Nanobody substitutions against a Hyphomicrobiales plasmid stabilization protein

The surface this nanobody covered in the models was made up of the target's N-terminal strand and the adjacent helices, with a mix of charged and hydrophobic side chains. The target was a plasmid stabilization system protein from Hyphomicrobiales. Nothing was measured experimentally; both the structures and the effects on binding were computational predictions.

Target sequence: MTKVTLSREAIEDLVRIGDYIFPSNPVRADTFVTELESKCLQLAKMPLAFSKVPHSSAAHIRRRPHGSYLIFYEILDAELVVLRILHGAQDYESILFPDD

Starting nanobody: QVQLQESGGGLVQAGGSLRLSCAASGRTDSIYAMGWYRQAPGKEREFVATILGDRIPRYADSVKGRFTISRDNAKNTVYLQMNSLKPEDTAVYYCAAALEAVLNRISQPSEYNYWGQGTQVTVSS

Folding the sequences together gives this model.
């Protein structure tokens, strides 16, 4: 089974998403973060199912949509690493490729 | 290095509650997950709960709905609130810390780099 690792940044992204929702809907904050985590875990069974990010510096990075958010991950050898979980309206290319 | 110290164990009647604490000291900035395992006499050490960062908990099926894990990053402390305790929960409870957050392996003890000495929880019928 492909190893699924959350990066430190992806963990912080999940915390931030939950914190954003919590003031208006504490129950939904928990359920939505749980949905995102479940979608990350499901990638182990279908690592190639989602489109690559169209960027020349990031041939290995793929994105999985869930609601208004995108789960960015890569597959290297037998490991799947979730890099970031970001809102689709953000300038996520600047976050993912800061040296460009 | 990281040192882990558990506290809060004891004797309690079935249906009661206990709160375990685990204080981390040393180089705690590299810890991505903290959790709890337990070992009853004659049994293998089993996963109880873990928390990624300070907000993403995971639980063994046997404790879901009864136990709650939380983490206070300011104190580098993880807590396990144990409610509706049963005699089957009797075990030595160990705190553990991981340097990686491997989602589909986080229940495996081999993913944890540092371990506490354990605290006894005894639930009488």
């Amino acid at each position: 089974m492909t190893k699924v690792t959350l990066s430190r940044e992806a963990i912080e992204d999940l915390v931030r998403i939950g914190d954003y929702i919590f003031p208006s809907n504490p129950v939904r904050a928990d359920t939505f973060v749980t949905e995102l985590e479940s979608k990350c875990l499901q990638l182990a069974k279908m690592p190639l199912a989602f489109s690559k990010v169209p960027h020349s510096s990031a041939a290995h990075i793929r994105r999985r949509p869930h609601g208004s958010y995108l789960i960015f991950y890569e597959i290297l050898d037998a490991e799947l690493v979730v890099l970031r979980i970001l809102h689709g309206a953000q300038d996520y290319e600047s976050i993912l490729f800061p040296d460009d | 290095q990281v040192q882990l110290q558990e506290s809060g164990g004891g004797l309690v009647q079935a249906g009661g509650s206990l709160r375990l604490s685990c204080a981390a000291s040393g180089r705690t900035d590299s810890i991505y997950a903290m959790g709890w395992y337990r070992q009853a006499p004659g049994k293998e050490r089993e996963f109880v709960a873990t928390i990624l960062g300070d907000r993403i908990p995971r639980y063994a099926d046997s404790v879901k709905g009864r136990f709650t894990i939380s983490r206070d990053n300011a104190k580098n402390t993880v807590y396990l609130q144990m409610n509706s305790l049963k005699p089957e929960d009797t075990a030595v409870y160990y705190c553990a810390a991981a340097l990686e957050a491997v989602l589909n392996r986080i229940s495996q003890p081999s993913e944890y780099n540092y371990w506490g000495q354990g605290t006894q929880v005894t639930v009488s019928s």

Numbering is sequential along each chain and follows no antibody scheme. At the start, the binder's CDR3 lay along the strand, while CDR1 and CDR2 faced the helices. Each trial was made on the best design so far, called the baseline, and compared with it.

N104L was evaluated first for its effect on binding, and the prediction was unfavorable. Binder Asn104, in CDR3, had hydrogen-bonded to the backbone of target Thr2 and Val4 while resting against Lys3 and Val4. The variant could not be placed reliably on the target, so its contacts were unknown. Leucine is similar in size but has no side-chain amide, and losing those hydrogen bonds was the likely cost.

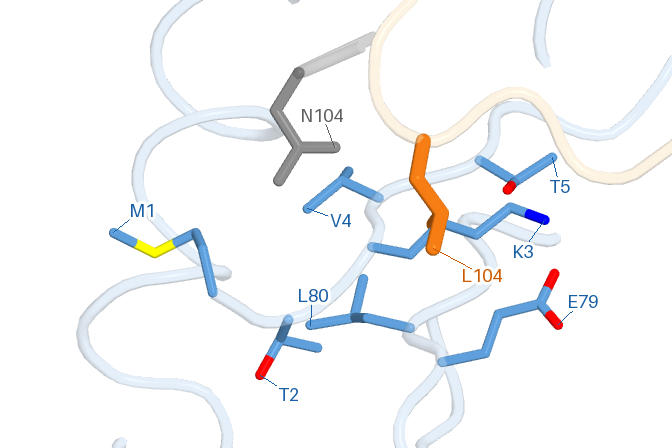
N104L laid onto the earlier pose, with the old side chain in gray, the new one in orange and target residues, including Thr2, Lys3 and Val4, in blue. In every panel, a dashed line is a polar contact in that particular model; the text counts only contacts that most of the models share.

Introduced into CDR1, Y32D was a predicted setback for binding. Binder Tyr32 had lain against target Arg8, and the aspartate variant had no dependable binding geometry. A carboxylate might seem a natural partner for arginine, but the result suggested that the reach and broad face of the ring were worth more.

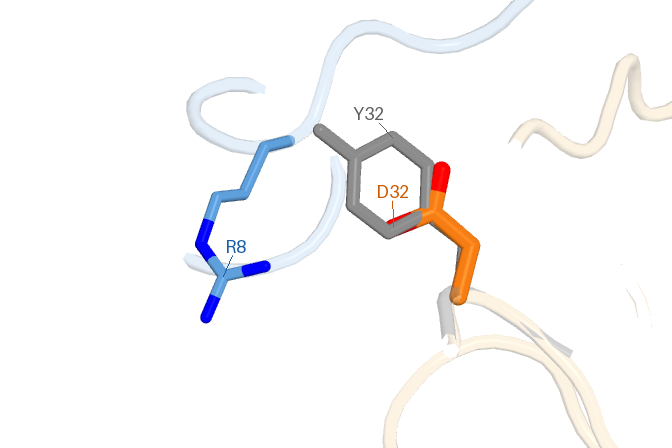
Y32D laid onto the earlier pose beside target Arg8.

Judged against the baseline, D29E made essentially no difference to predicted binding. Binder Asp29, in CDR1, had formed a backbone hydrogen bond with target Arg8, whereas Glu29 kept no consistent contact. That bond apparently contributed little, and the starting design remained the baseline.

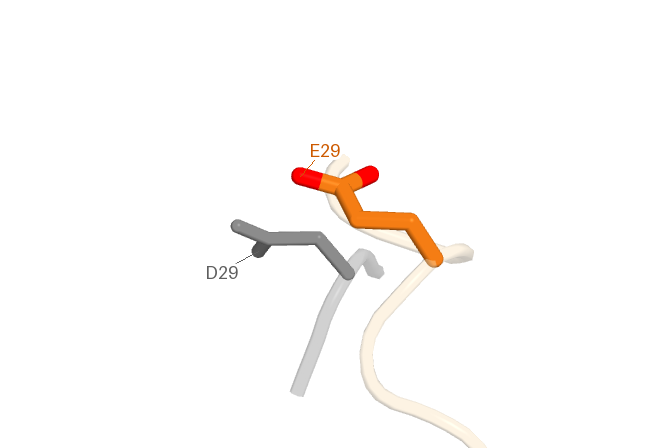
D29E, with no target residue near enough to be drawn.

For L52I, in CDR2, the computed call on binding was favorable. Both the old leucine and the new isoleucine only grazed target Leu6. Elsewhere, binder Asn104 gained packing against target Leu41, and binder Asp54 came near the similarly charged target Asp19. These contacts did not clearly explain the gain, although branching closer to the backbone may have adjusted the loop. Ile52 was carried forward.

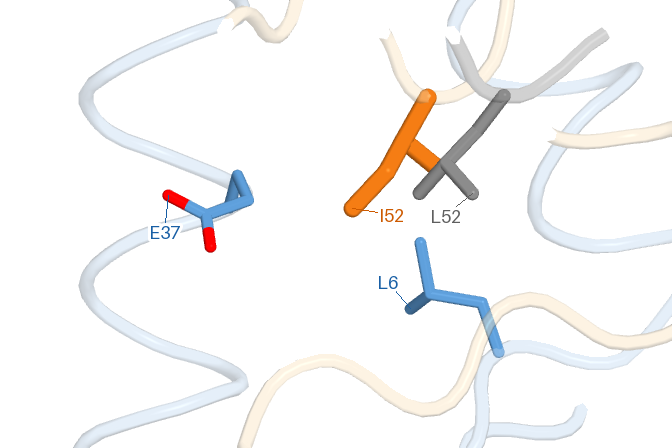
L52I with target Leu6 and Glu37.

Introduced into this new baseline, A101V was a large improvement in predicted binding. Binder Ala101, in CDR3, had made a main-chain hydrogen bond with target Leu6 and touched Ile11. Valine kept both and also packed against Leu6, probably filling hydrophobic space that alanine left open. Binder Tyr32 gained a hydrogen bond to target Glu12 and binder Arg55 reached target Ala29, while binder Glu100 lost its salt bridge to target Lys3. Val101 was kept.

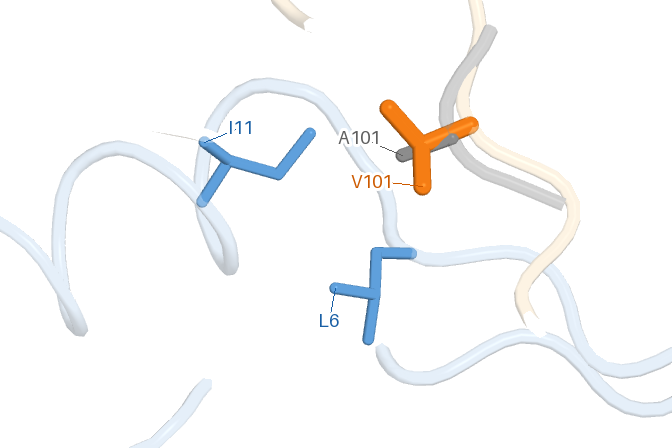
A101V with target Leu6 and Ile11.

Compared with that baseline, I56L and R58H together conferred improved binding in the prediction. In CDR2, Leu56 retained isoleucine's contacts with target Val33 and Glu37 and added Thr34. Binder His58 hydrogen-bonded to target Glu37 where arginine had formed a salt bridge, and binder Asp54 lost contact with target Val15. The pair may have fitted the helix better, but neither substitution was tested alone, so neither could take the credit. Both joined the baseline.

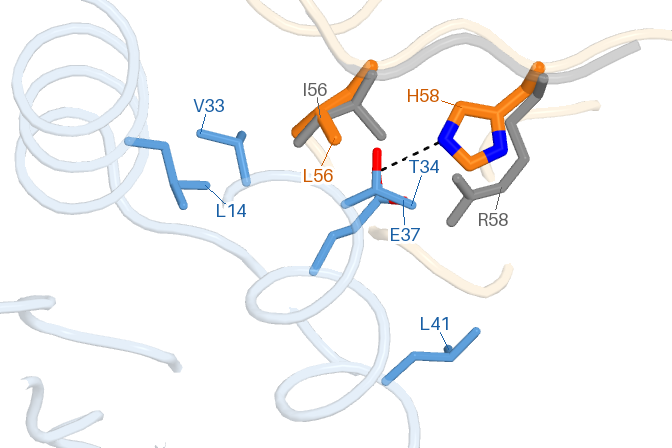
I56L and R58H with target residues including Val33, Thr34 and Glu37.

L103W was evaluated next, and the predicted effect on binding was strongly unfavorable. Binder Leu103, in CDR3, had paired its backbone with target Val4 and nestled among Val4, Leu6, Glu37, Cys40 and Leu41, where strand meets helix. No trustworthy placement emerged for the variant. The indole was probably too bulky for that pocket, and leucine stayed.

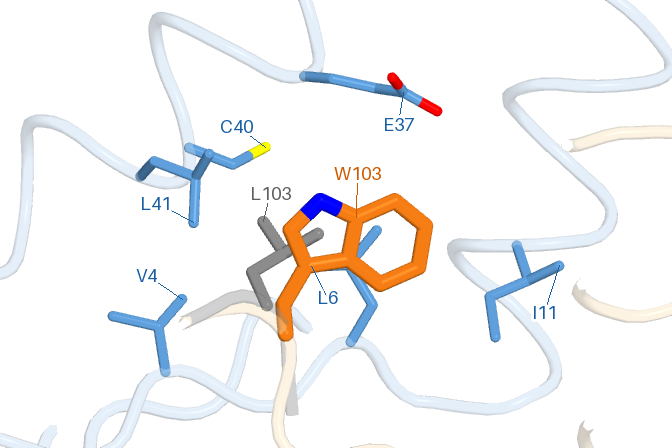
L103W with target Val4, Leu6, Ile11, Glu37, Cys40 and Leu41.

Introduced together, L103F and R105S were a large setback for modelled binding. Binder Phe103 kept the backbone bond and most of leucine's contacts but no longer touched target Cys40. Binder Arg105 had leaned on target Lys3, while Ser105 found no lasting partner. Elsewhere, binder Tyr32 lost its hold on target Glu12, binder Arg55 picked up target Val15, and binder Asp54 was no longer near target Asp19. A poorly fitting ring may have shifted the nanobody, though the loss of Arg105 could also have contributed.

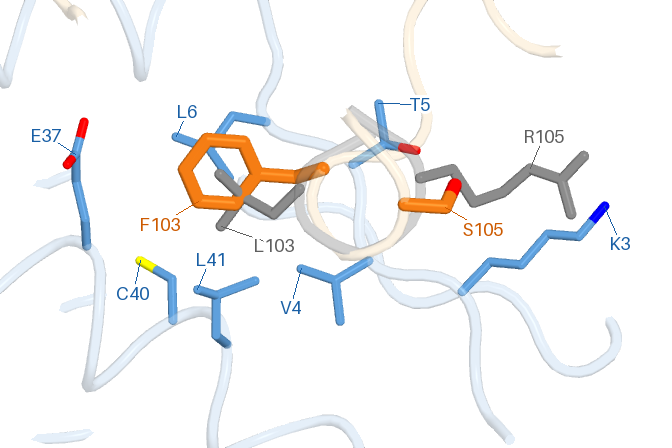
L103F and R105S with target residues including Lys3, Val4, Cys40 and Leu41.

Against the unchanged baseline, V102Q diminished predicted binding. Binder Val102 had packed against target Lys3, but glutamine only brushed Lys3, Val4 and Thr5. Packing was also lost between binder Tyr32 and target Glu12, and between binder Leu56 and target Thr34. Valine favors an extended backbone, so it may have held CDR3 along the strand better than flexible glutamine did.

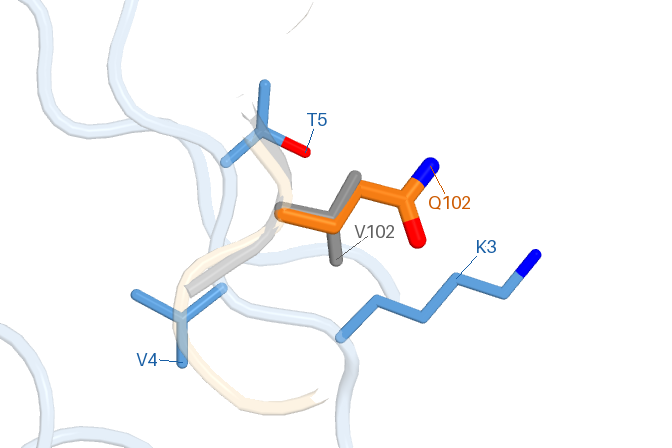
V102Q with target Lys3, Val4 and Thr5.

R55Y and L103N were evaluated as a pair, and the computed verdict on binding was strongly unfavorable. Binder Arg55, in CDR2, had formed salt bridges with target Asp19 and Asp30 and lain across Gly18, Ala29, Asp30 and Val33, while binder Leu103 had filled its pocket. The variant's position on the target was uncertain. Placing a polar amide in a largely hydrophobic pocket was a plausible cause, but its effect could not be separated from the tyrosine's.

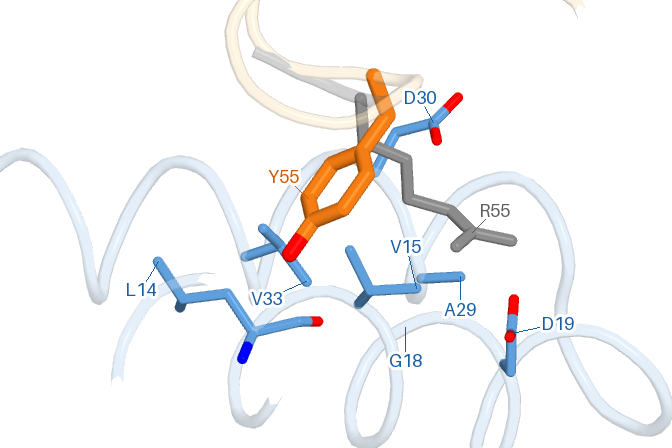
R55Y laid onto the earlier pose, with target residues including Asp19, Ala29, Asp30 and Val33.

Placed together in CDR3, E100S and V101Y were a major predicted setback for binding. Binder Glu100 had touched target Thr5 and sat near Glu79, whereas serine made no persistent contact. Binder Tyr101 preserved the main-chain bond to target Leu6 but lost valine's packing against Leu6 and Ile11. Binder Tyr32 and Leu56 also let go of target Glu12 and Thr34, respectively. Tyrosine was probably too large for the site, although this trial did not isolate it.

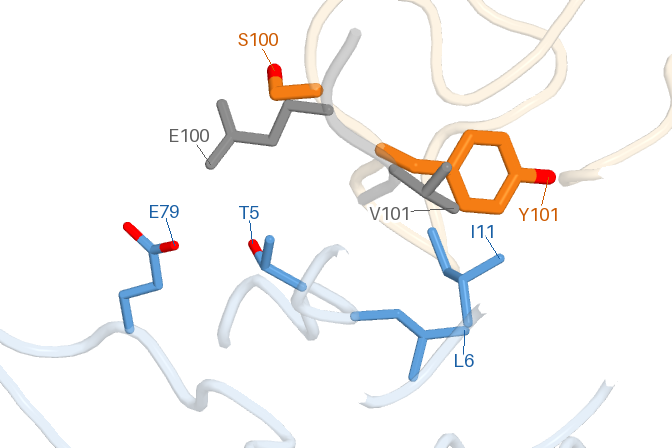
E100S and V101Y with target Thr5, Leu6, Ile11 and Glu79.

Judged against the baseline, I52L with L103R conferred greatly diminished binding in the prediction. Binder Ile52 had by now rested on target Ile11, and binder Leu103 had sat between strand and helix. The variant could not be positioned with confidence. It undid an earlier gain and put a long, charged side chain at a mostly nonpolar site, so both substitutions may have hurt.

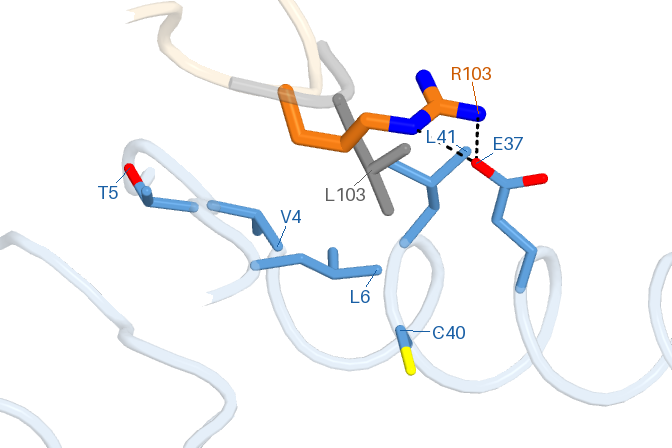
L103R with target residues including Val4, Leu6, Glu37 and Leu41.

R55N was evaluated alone, and the predicted effect on binding was neutral. Binder Asn55 gave up arginine's packing and its salt bridges to target Asp19 and Asp30, but hydrogen-bonded to the backbone of target Leu14. Binder Asp54 regained target Val15, while binder Leu56 lost target Thr34. The new contacts seemed to offset the losses, and the baseline kept Arg55.

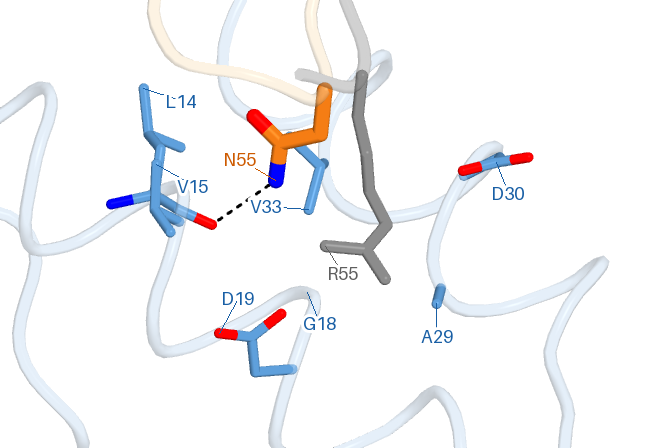
R55N with target residues including Leu14, Val15, Asp19 and Asp30.

Introduced into this binder, E100R was a neutral change for computed binding. Binder Glu100 had rested on target Thr5 with its negative charge close to target Glu79. Arginine hydrogen-bonded to Thr5 and formed a salt bridge with Glu79. The contacts looked better and did not explain the lack of gain, though exposed salt bridges often barely repay the cost of shedding water. The substitution was not kept.

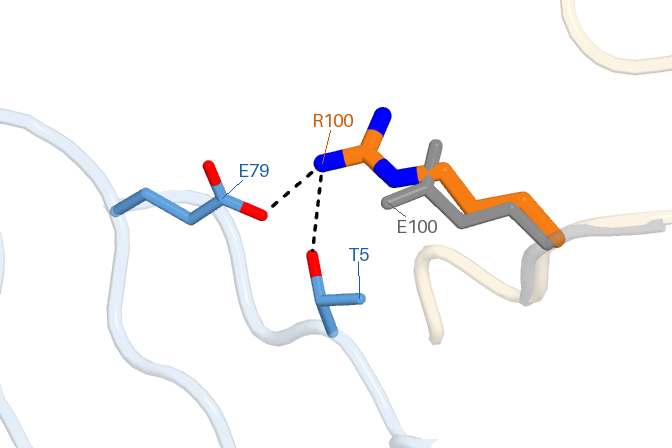
E100R with target Thr5 and Glu79.

Relative to the baseline, R55S weakened predicted binding. Binder Ser55 only skimmed target Val15, in place of arginine's salt bridges and broad packing. Binder Leu56 gained target Leu14 but lost Thr34, and binder Asp54 no longer sat near target Asp19. Since asparagine had been tolerated, lost charge alone was an unlikely explanation. Serine was perhaps too short to make a compensating contact.

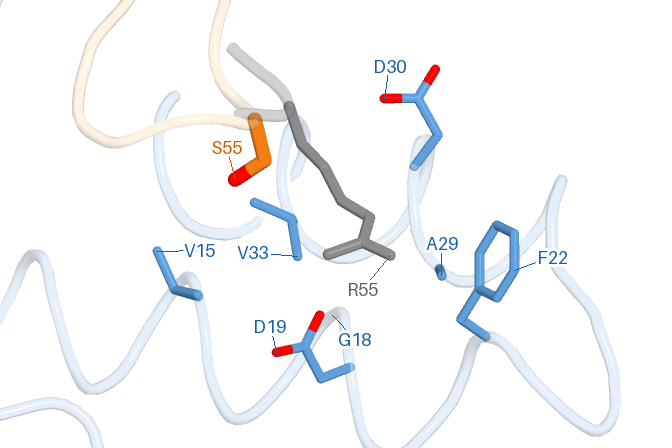
R55S with target residues including Val15, Asp19 and Asp30.

For D54K, the computed call on binding was neutral. Binder Asp54 had been close to target Asp19, and lysine turned that like-charge pairing into a salt bridge. As at binder position 100, better charge matching brought no clear benefit, and the baseline stood.

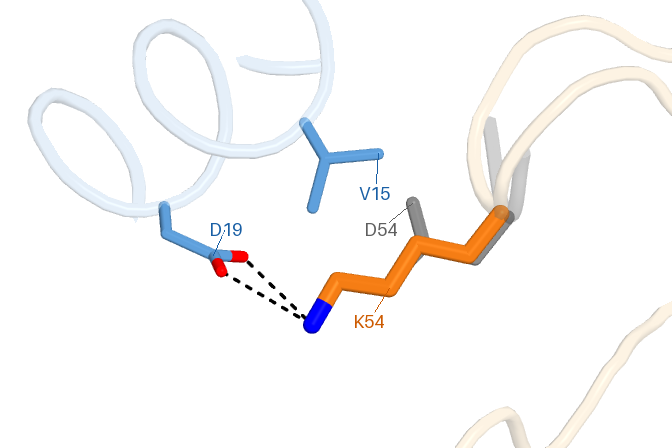
D54K with target Val15 and Asp19.

The best design overall carried L52I, I56L, R58H and A101V. It was predicted to bind far better than the start, and its interface was modelled with confidence.

Final nanobody: QVQLQESGGGLVQAGGSLRLSCAASGRTDSIYAMGWYRQAPGKEREFVATIIGDRLPHYADSVKGRFTISRDNAKNTVYLQMNSLKPEDTAVYYCAAALEVVLNRISQPSEYNYWGQGTQVTVSS

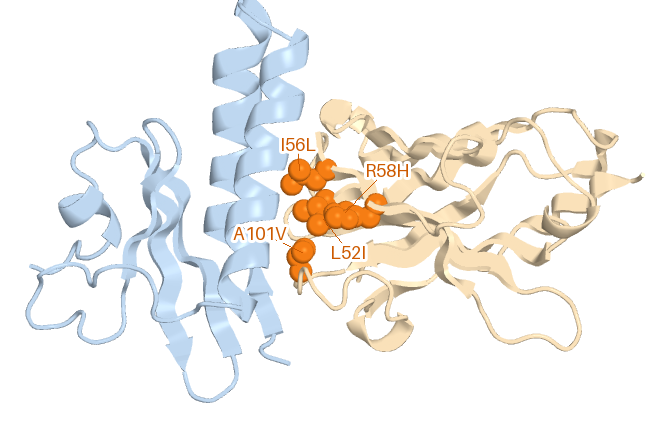
The final complex, with the target in pale blue, the binder in pale orange and the side chains that differ from the start as orange spheres.

For this target, the predictions favored a CDR3 that paired its backbone with target Val4 and Leu6 and presented modestly sized aliphatic side chains. On the binder, that meant Val101 against target Leu6 and Ile11, Val102 against target Lys3, and Leu103 in the pocket beside target Cys40 and Leu41, followed by the Asn104 amide bonding to the target backbone. Along the helices, they favored the binder's aromatic Tyr32, branched Ile52, and Leu56 together with His58, plus a side chain at position 55 able to reach a polar partner, as arginine and asparagine did.

The predictions argued against aromatic or polar replacements for binder Leu103, since every variant carrying one fared far worse, though only tryptophan was tested alone. They also disfavored binder Asp32, Ser55, Gln102, Leu104 and the Ser100 and Tyr101 pair. New salt bridges from binder positions 54 and 100 made little difference, so close fit and hydrogen bonds to the target backbone appeared to matter more than added charge pairing.